Q: What surface does the binder cover, and what are the starting sequences?

A: The target is a TfoX/Sxy family protein from Actinomycetes. A nanobody covers a patch of its strands and loops, where methionines and a phenylalanine lie among basic side chains. All structures and outcomes here come from computation, with no affinity measured.

Q: So these are the two chains, each numbered sequentially rather than by an antibody scheme.

Target: MGDDTADRIRAMLPVPWREKAMFGGLSFMVDDKMLLNVRRGGDLLVRVDPERSEKLVAEHGVAVAEMGAGRSMGPSWLTVPAEQFAGDEQLRVWLDEALAFNRQAVAHPRRRR

Starting nanobody: EVQLVESGGGLVQPGGSLRLSCAASGRINSNYDVGWFRQAPGQEREFVALIKLRDGSTDYSDSAKGRFTISRDNAKNTVYLQMNSLKPEDTGVYFCAAGPSTTGSSIYWGQGTQVTVSS

Structure prediction before any mutation:
């Protein structure tokens, strides 16, 4: 069941990536940075620009991911329920947000968009 | 619920070594993965190393392979990162993270320990 989401992401990512099974999910890594993690239950843990986080939460009804002990993971980390990316257009929204933030880090020159 | 505390960071010259520790309070058992991540100044947090407590298997970023070793103390709730041949580009805050390997959505993070590699 969770493998369908991973297959969709593999088909849609426009950049090189690596996959690492960790923390009960499948992490998609770009330039050794976590782009997102596909949770075993089908939700996504998505890394986004912290300055966009509040807007994304309000617009999509998603939530900042929680650390253990009730602590927040910070505004860059959103938990996105599967219903928020049921269609590929919706999934692309989340991939674009994650990729945009990933590109803000200092990286080796590759392809720029 | 798990709390993680990193220690062992410090200032070291290029070529030097440090051993980081991640001490867990609460239950980290064989169903957990534990990893190290780092955040360099002006950069995003990046993966360094992972150990799966179920079978002891490990994984490393390209920059860590051959220089860093993740391990655990079987008698303690502690995971280590042995860092050898340190370079200035290894400078950053190193975070320990832990989460269940088969269920659960929570990832527990420590507060981080500073590693500075400078001549």
């Amino acid at each position: 069941m969770g493998d369908d989401t991973a297959d969709r992401i593999r088909a849609m990512l426009p950049v090189p990536w690596r996959e690492k099974a960790m923390f009960g999910g499948l992490s998609f890594m770009v330039d050794d940075k976590m782009l997102l993690n596909v949770r075993r239950g089908g939700d996504l843990l998505v890394r986004v620009d912290p300055e966009r986080s509040e807007k994304l939460v309000a617009e999509h009804g998603v939530a900042v991911a929680e650390m253990g002990a009730g602590r927040s993971m910070g505004p860059s980390w959103l938990t996105v329920p599967a219903e928020q990316f049921a269609g590929d257009e919706q999934l692309r929204v989340w991939l674009d947000e994650a990729l945009a933030f990933n590109r803000q880090a200092v990286a080796h020159p590759r392809r720029r968009r | 619920e798990v709390q993680l505390v990193e220690s062992g960071g410090g200032l070291v010259q290029p070529g030097g070594s440090l051993r980081l520790s991640c001490a867990a309070s609460g239950r980290i058992n064989s169903n957990y993965d534990v990893g190290w991540f780092r955040q360099a100044p002006g950069q995003e947090r990046e993966f360094v190393a992972l150990i799966k407590l179920r079978d002891g298997s490990t994984d490393y970023s390209d920059s860590a392979k051959g220089r860093f070793t993740i391990s655990r103390d079987n008698a303690k709730n502690t995971v280590y990162l042995q860092m050898n041949s340190l370079k200035p580009e290894d400078t950053g805050v190193y975070f320990c993270a832990a989460g269940p390997s088969t269920t659960g959505s929570s990832i527990y993070w420590g507060q981080g320990t500073q590693v500075t590699v400078s001549s």

What happens in the first step, with G99L, G104I, S105L and I107V in CDR3?

A: The predicted effect is negative. In the starting design, the backbones of Gly104 and Ser105 hydrogen-bond to target Arg39, while Ile107 rests against target Phe23 and Gly99 grazes it. The variant has no reliable pose. Three larger side chains may crowd the loop, but no single swap can be blamed.

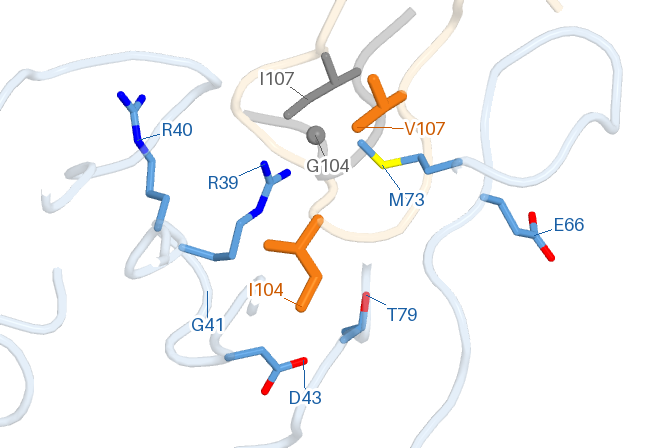
I107V and G104I near target Arg39, Arg40 and Met73, with old side chains gray, new ones orange and target residues blue. Throughout, dashed lines are the polar contacts of just the one model drawn; the text follows the consensus of the predictions, so the two can differ.

Q: What about D33N in CDR1, together with G104D?

A: That pair is a predicted loss. The binder's Asp33 lies against target Phe23 and hydrogen-bonds to its backbone. Asparagine removes the charge there, while aspartate at 104 restricts a flexible glycine position. Either could matter, and the model cannot place the variant with confidence.

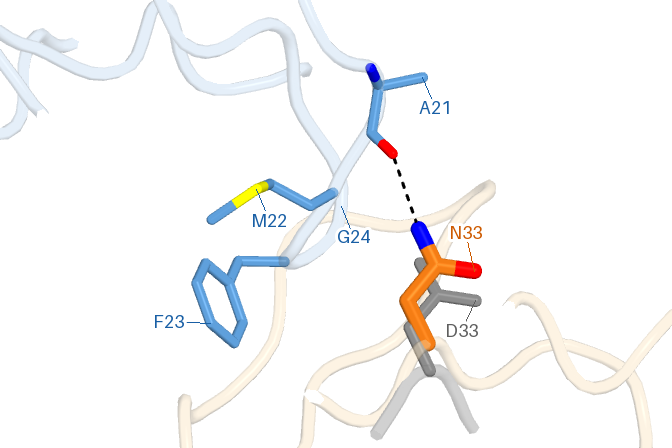
D33N beside target Ala21, Met22, Phe23 and Gly24.

Q: And D33E, G99A, S101V and I107F?

A: This variant is less likely to bind, by the model. All four original residues touch target Phe23, Gly99 and Ser101 only lightly, and every replacement is larger. Crowding is plausible, though there is no dependable pose to show it.

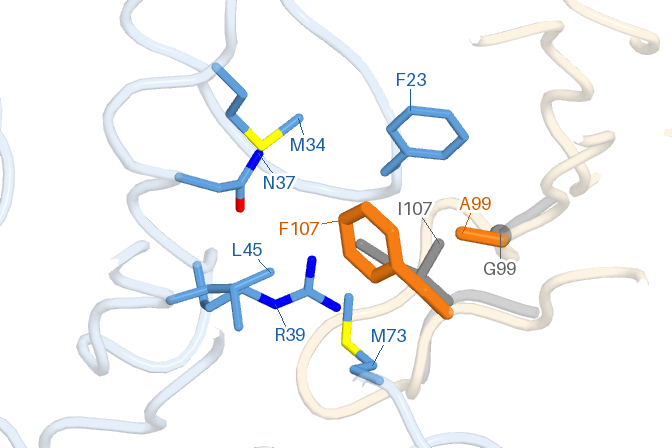
I107F and G99A with target Phe23, Met34, Leu45 and Met73.

Q: How do G35N in CDR1 and S105G, I107V and Y108W in CDR3 fare?

A: They are predicted to be damaging. The binder's Gly35 and Ile107 border target Phe23, and Tyr108 lies on target Gly68. The swaps add bulk at 35 and 108 and remove it at 105 and 107. Placement becomes uncertain, leaving the cause unresolved.

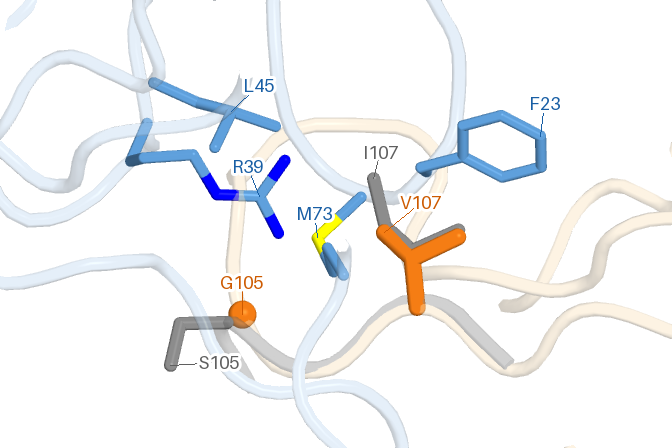
I107V and S105G, laid onto the earlier pose, near target Phe23, Arg39 and Leu45.

Q: What comes of K52N in CDR2 with G104A, S105V and S106M?

A: A predicted loss. The binder's Lys52 hydrogen-bonds to the backbone of target Ala21, which a shorter asparagine might not reach. The other swaps make the CDR3 stretch beside target Arg39 greasier. No trustworthy pose emerges to separate these effects.

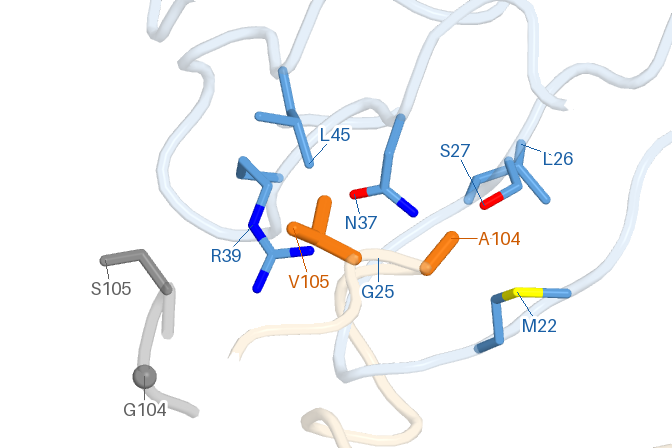
G104A and S105V, overlaid on the earlier pose, with target Met22, Asn37 and Arg39.

Q: What does G35R do alone?

A: Its predicted effect is negative, and this time one swap is responsible. The binder's Gly35 just brushes target Phe23, and with arginine the model finds no convincing pose. Probably a long, charged side chain cannot fit so close to that ring.

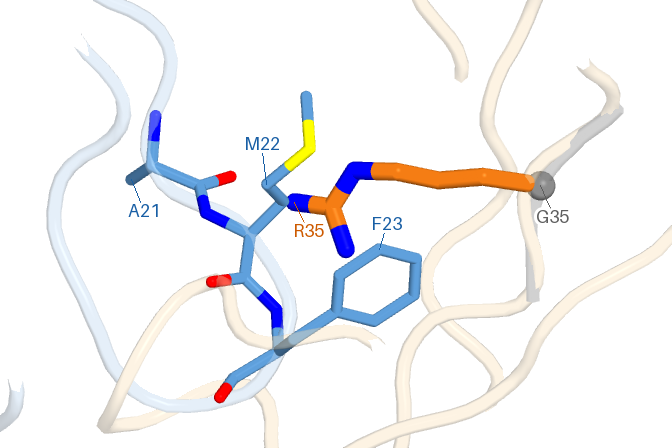
G35R, set onto the earlier pose, beside target Ala21, Met22 and Phe23.

Q: And S105F alone, in CDR3?

A: It brings a predicted gain and becomes the current lead. Serine's backbone hydrogen bond to target Arg39 gives way to a light touch from phenylalanine, and the salt bridge from framework Glu44 to target Arg47 disappears. An aromatic ring could suit this methionine-rich surface, but these contacts do not explain the gain.

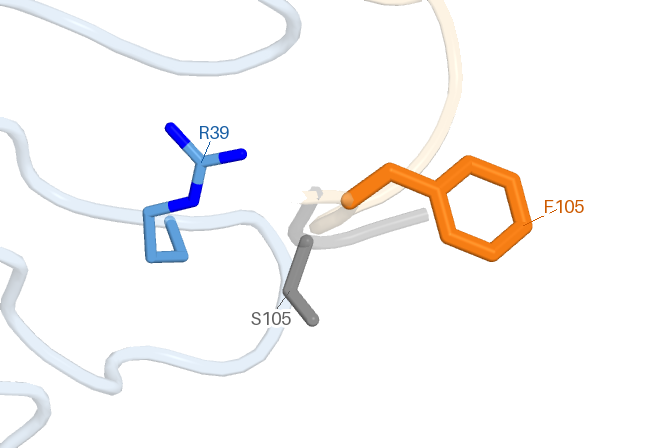
S105F next to target Arg39.

Q: On that background, what do S101T and I107P do?

A: The CDR3 pair is predicted to be advantageous, and both swaps join the current lead. Ile107 packed against target Phe23, Leu45 and Met73. Proline keeps Phe23, reaches Met67 and makes a backbone hydrogen bond with Gly68, perhaps by stiffening the loop in a suitable shape. Thr101 loses serine's backbone bond to target Arg40, Pro100 loses its bond to target Gly24, and Glu44 regains its salt bridge. Neither swap can take sole credit.

In this model, the binder's Phe105 nestles among target Met22, Phe23, Met34, Asn37, Leu45 and Met67, a largely hydrophobic setting that suits its ring.

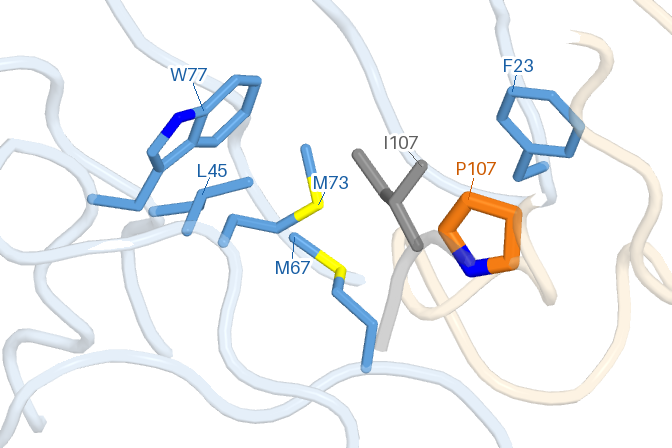
I107P among target Phe23, Leu45, Met67 and Met73.

Q: How does the current lead respond to D33K, G99I, G104S and Y108R?

A: With a large predicted loss. Asp33 and Gly104 both hydrogen-bond to the backbone of target Phe23, and Tyr108 covers target Gly68 and Ala69. The swaps bring positive charge toward an arginine-rich surface and give two glycines side chains. Either change might explain why no credible pose remains.

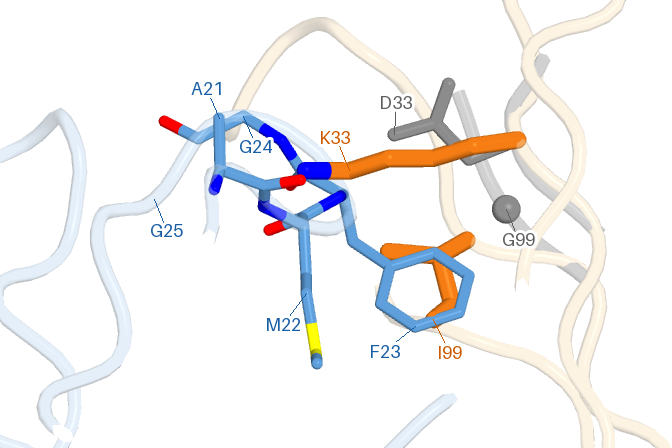
D33K and G99I, placed on the earlier pose, near target Met22, Phe23 and Gly24.

Q: What about D33L, A97F, P100W and S106M?

A: The predicted effect is strongly negative. Leucine cannot make Asp33's side-chain hydrogen bond, and methionine is a poor substitute for Ser106's bond to target Arg39. Ala97 and Pro100, which skim target Phe23, become large aromatics. Lost polar contacts and crowding are both candidates, with the pose too uncertain to decide.

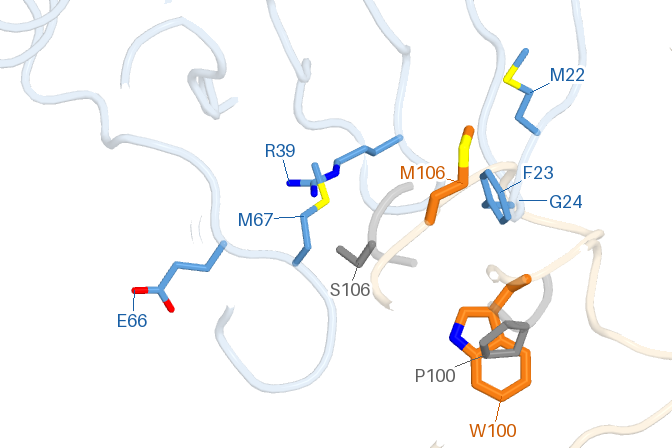
S106M and P100W, superposed on the earlier pose, with target Phe23, Arg39 and Met67.

Q: And G35Q, P100G, T101I and T103D?

A: The result is much less likely to bind, by the model, which settles on no firm pose. All four original residues touch target Phe23 only lightly. Glutamine may crowd position 35, as suspected for arginine, and losing proline may loosen CDR3.

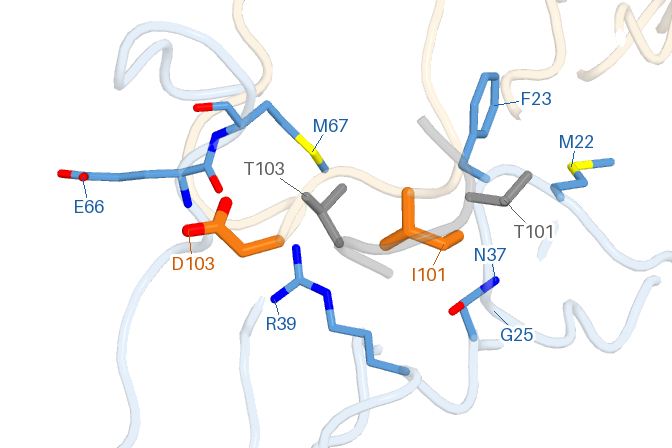
T101I and T103D, laid onto the earlier pose, near target Phe23, Asn37 and Arg39.

Q: What follows from T102E, G104L, F105V and S106N, all in CDR3?

A: A large predicted loss, without a reliable pose. Valine cannot fill the space Phe105 occupies, and leucine may disturb Gly104's backbone bond to target Phe23. Those are plausible causes, but the swaps at 102 and 106, beside target Arg40 and Arg39, cannot be judged separately.

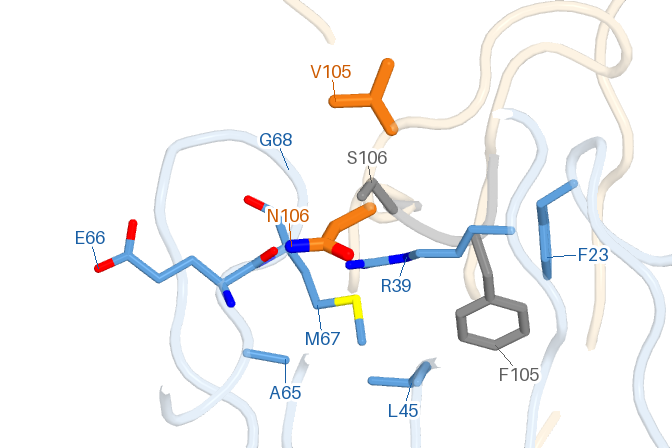
F105V and S106N, overlaid on the earlier pose, with target Phe23, Arg39, Leu45 and Met67.

Q: What about G35A with G99N?

A: They are predicted to be very damaging. Both glycines grazed target Phe23, and both replacements pack against it. Yet the binder's Leu50 loses contact with Phe23, its Arg45 leaves target Met73, and Phe105 loses a backbone bond to target Arg39. Filling the room around the ring may push other parts out of place, so added contact need not help.

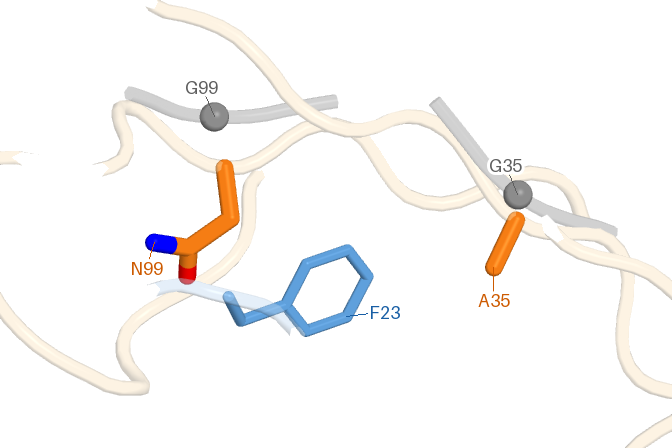
G99N and G35A around target Phe23.

Q: And T102F with F105K?

A: The predicted effect is sharply negative, and the pose is unresolved. Lysine puts a charge where Phe105 met hydrophobic side chains, close to target Arg39. That seems the likelier cause, although phenylalanine also adds bulk where Thr102 only brushed target Arg40.

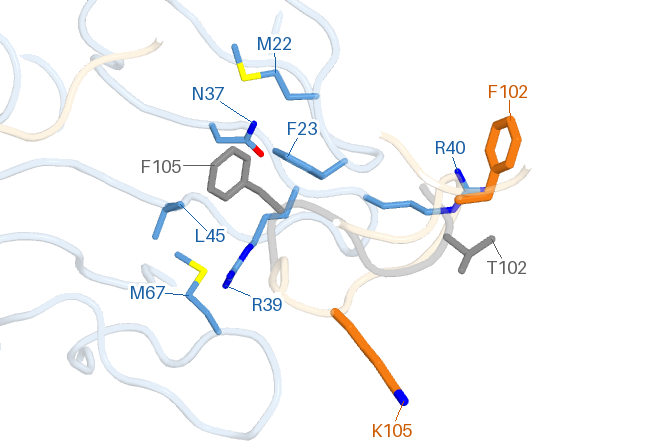
F105K and T102F, set onto the earlier pose, near target Phe23, Arg39, Arg40 and Leu45.

Q: How do N31D in CDR1 and A97L, T103D and S106N in CDR3 fare?

A: They give a predicted gain, and all four enter the current lead. Leu97 packs against target Phe23, which alanine hardly reached. Asn106 trades serine's bond to target Arg39 for contact with Met67 and a hydrogen bond to the Gly68 backbone. Neither new aspartate makes a steady contact, though their charge may suit the basic surface. In the framework, Glu46 takes over the salt bridge to target Arg47 from Glu44, which now bonds to target Ser76.

The credit is shared. T103D and S106N both appeared in losing groups, so a group's result need not apply to each member.

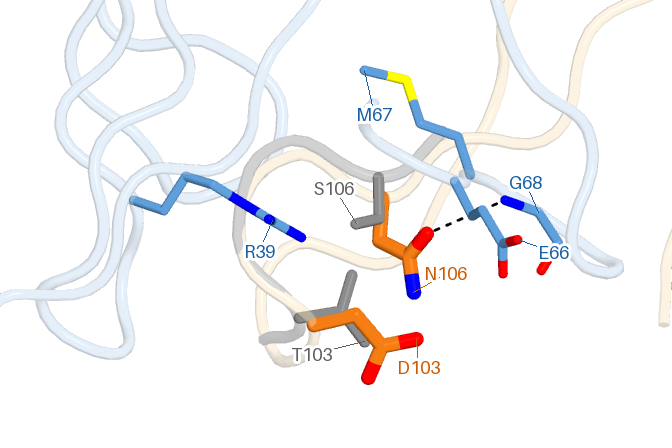
S106N and T103D near target Arg39, Met67 and Gly68.

Q: What happens with L97A, D103S, F105T and P107I?

A: The variant is far less likely to bind, by the model, and its pose shifts. Thr105 leaves the hydrophobic cluster and only skims target Ala65, Glu66 and Thr79. Ile107 touches target Phe23 and Leu45 but lacks proline's bond to Gly68. Ala97 still meets target Phe23, and Ser103 grazes target Gly41. Losing the aromatic anchor probably matters, though it is not isolated here.

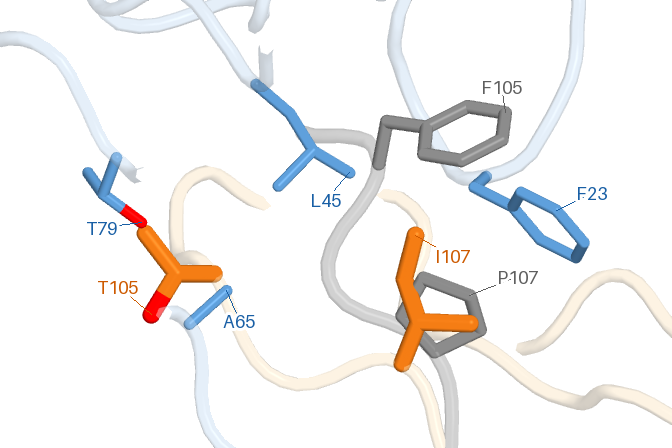
F105T and P107I, with the old binder laid onto the new pose, near target Phe23, Leu45, Ala65 and Thr79.

Q: Which design is best overall?

A: The one carrying N31D, A97L, S101T, T103D, S105F, S106N and I107P. It shows a large predicted gain over the start, and its modelled interface is confident.

Final nanobody: EVQLVESGGGLVQPGGSLRLSCAASGRINSDYDVGWFRQAPGQEREFVALIKLRDGSTDYSDSAKGRFTISRDNAKNTVYLQMNSLKPEDTGVYFCLAGPTTDGFNPYWGQGTQVTVSS

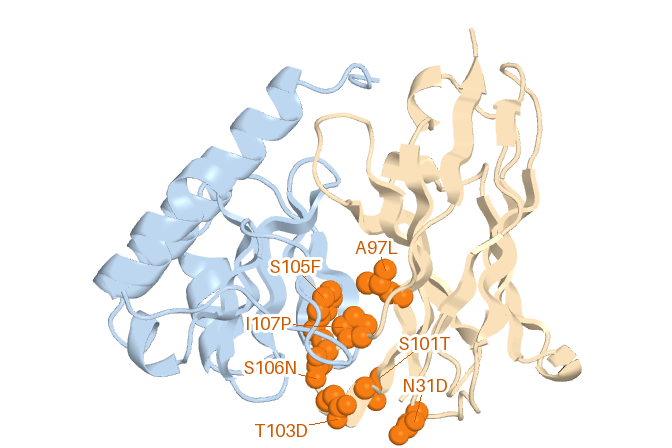
The whole final complex, with the target pale blue, the binder pale orange and side chains that differ from the start as orange spheres.

Q: What does this target want from a binder?

A: The predictions favor a close fit around target Phe23: an aromatic ring at binder position 105, which also reaches the neighbouring methionines, with leucine at 97, proline at 107 and a hydrogen-bonding aspartate at 33. Asn106 and Pro107 secure the backbone of target Gly68. Further out, the binder's Phe47 and Leu50 cover target Met22, while its Glu46, Asp59 and Asp62 pair with target Arg47, Lys20 and Arg18.

They also favor keeping glycine at binder positions 35, 99 and 104, although only G35R was assessed alone. The things to avoid are side chains at those glycines, small or charged replacements for Phe105, and added positive charge facing this already basic surface.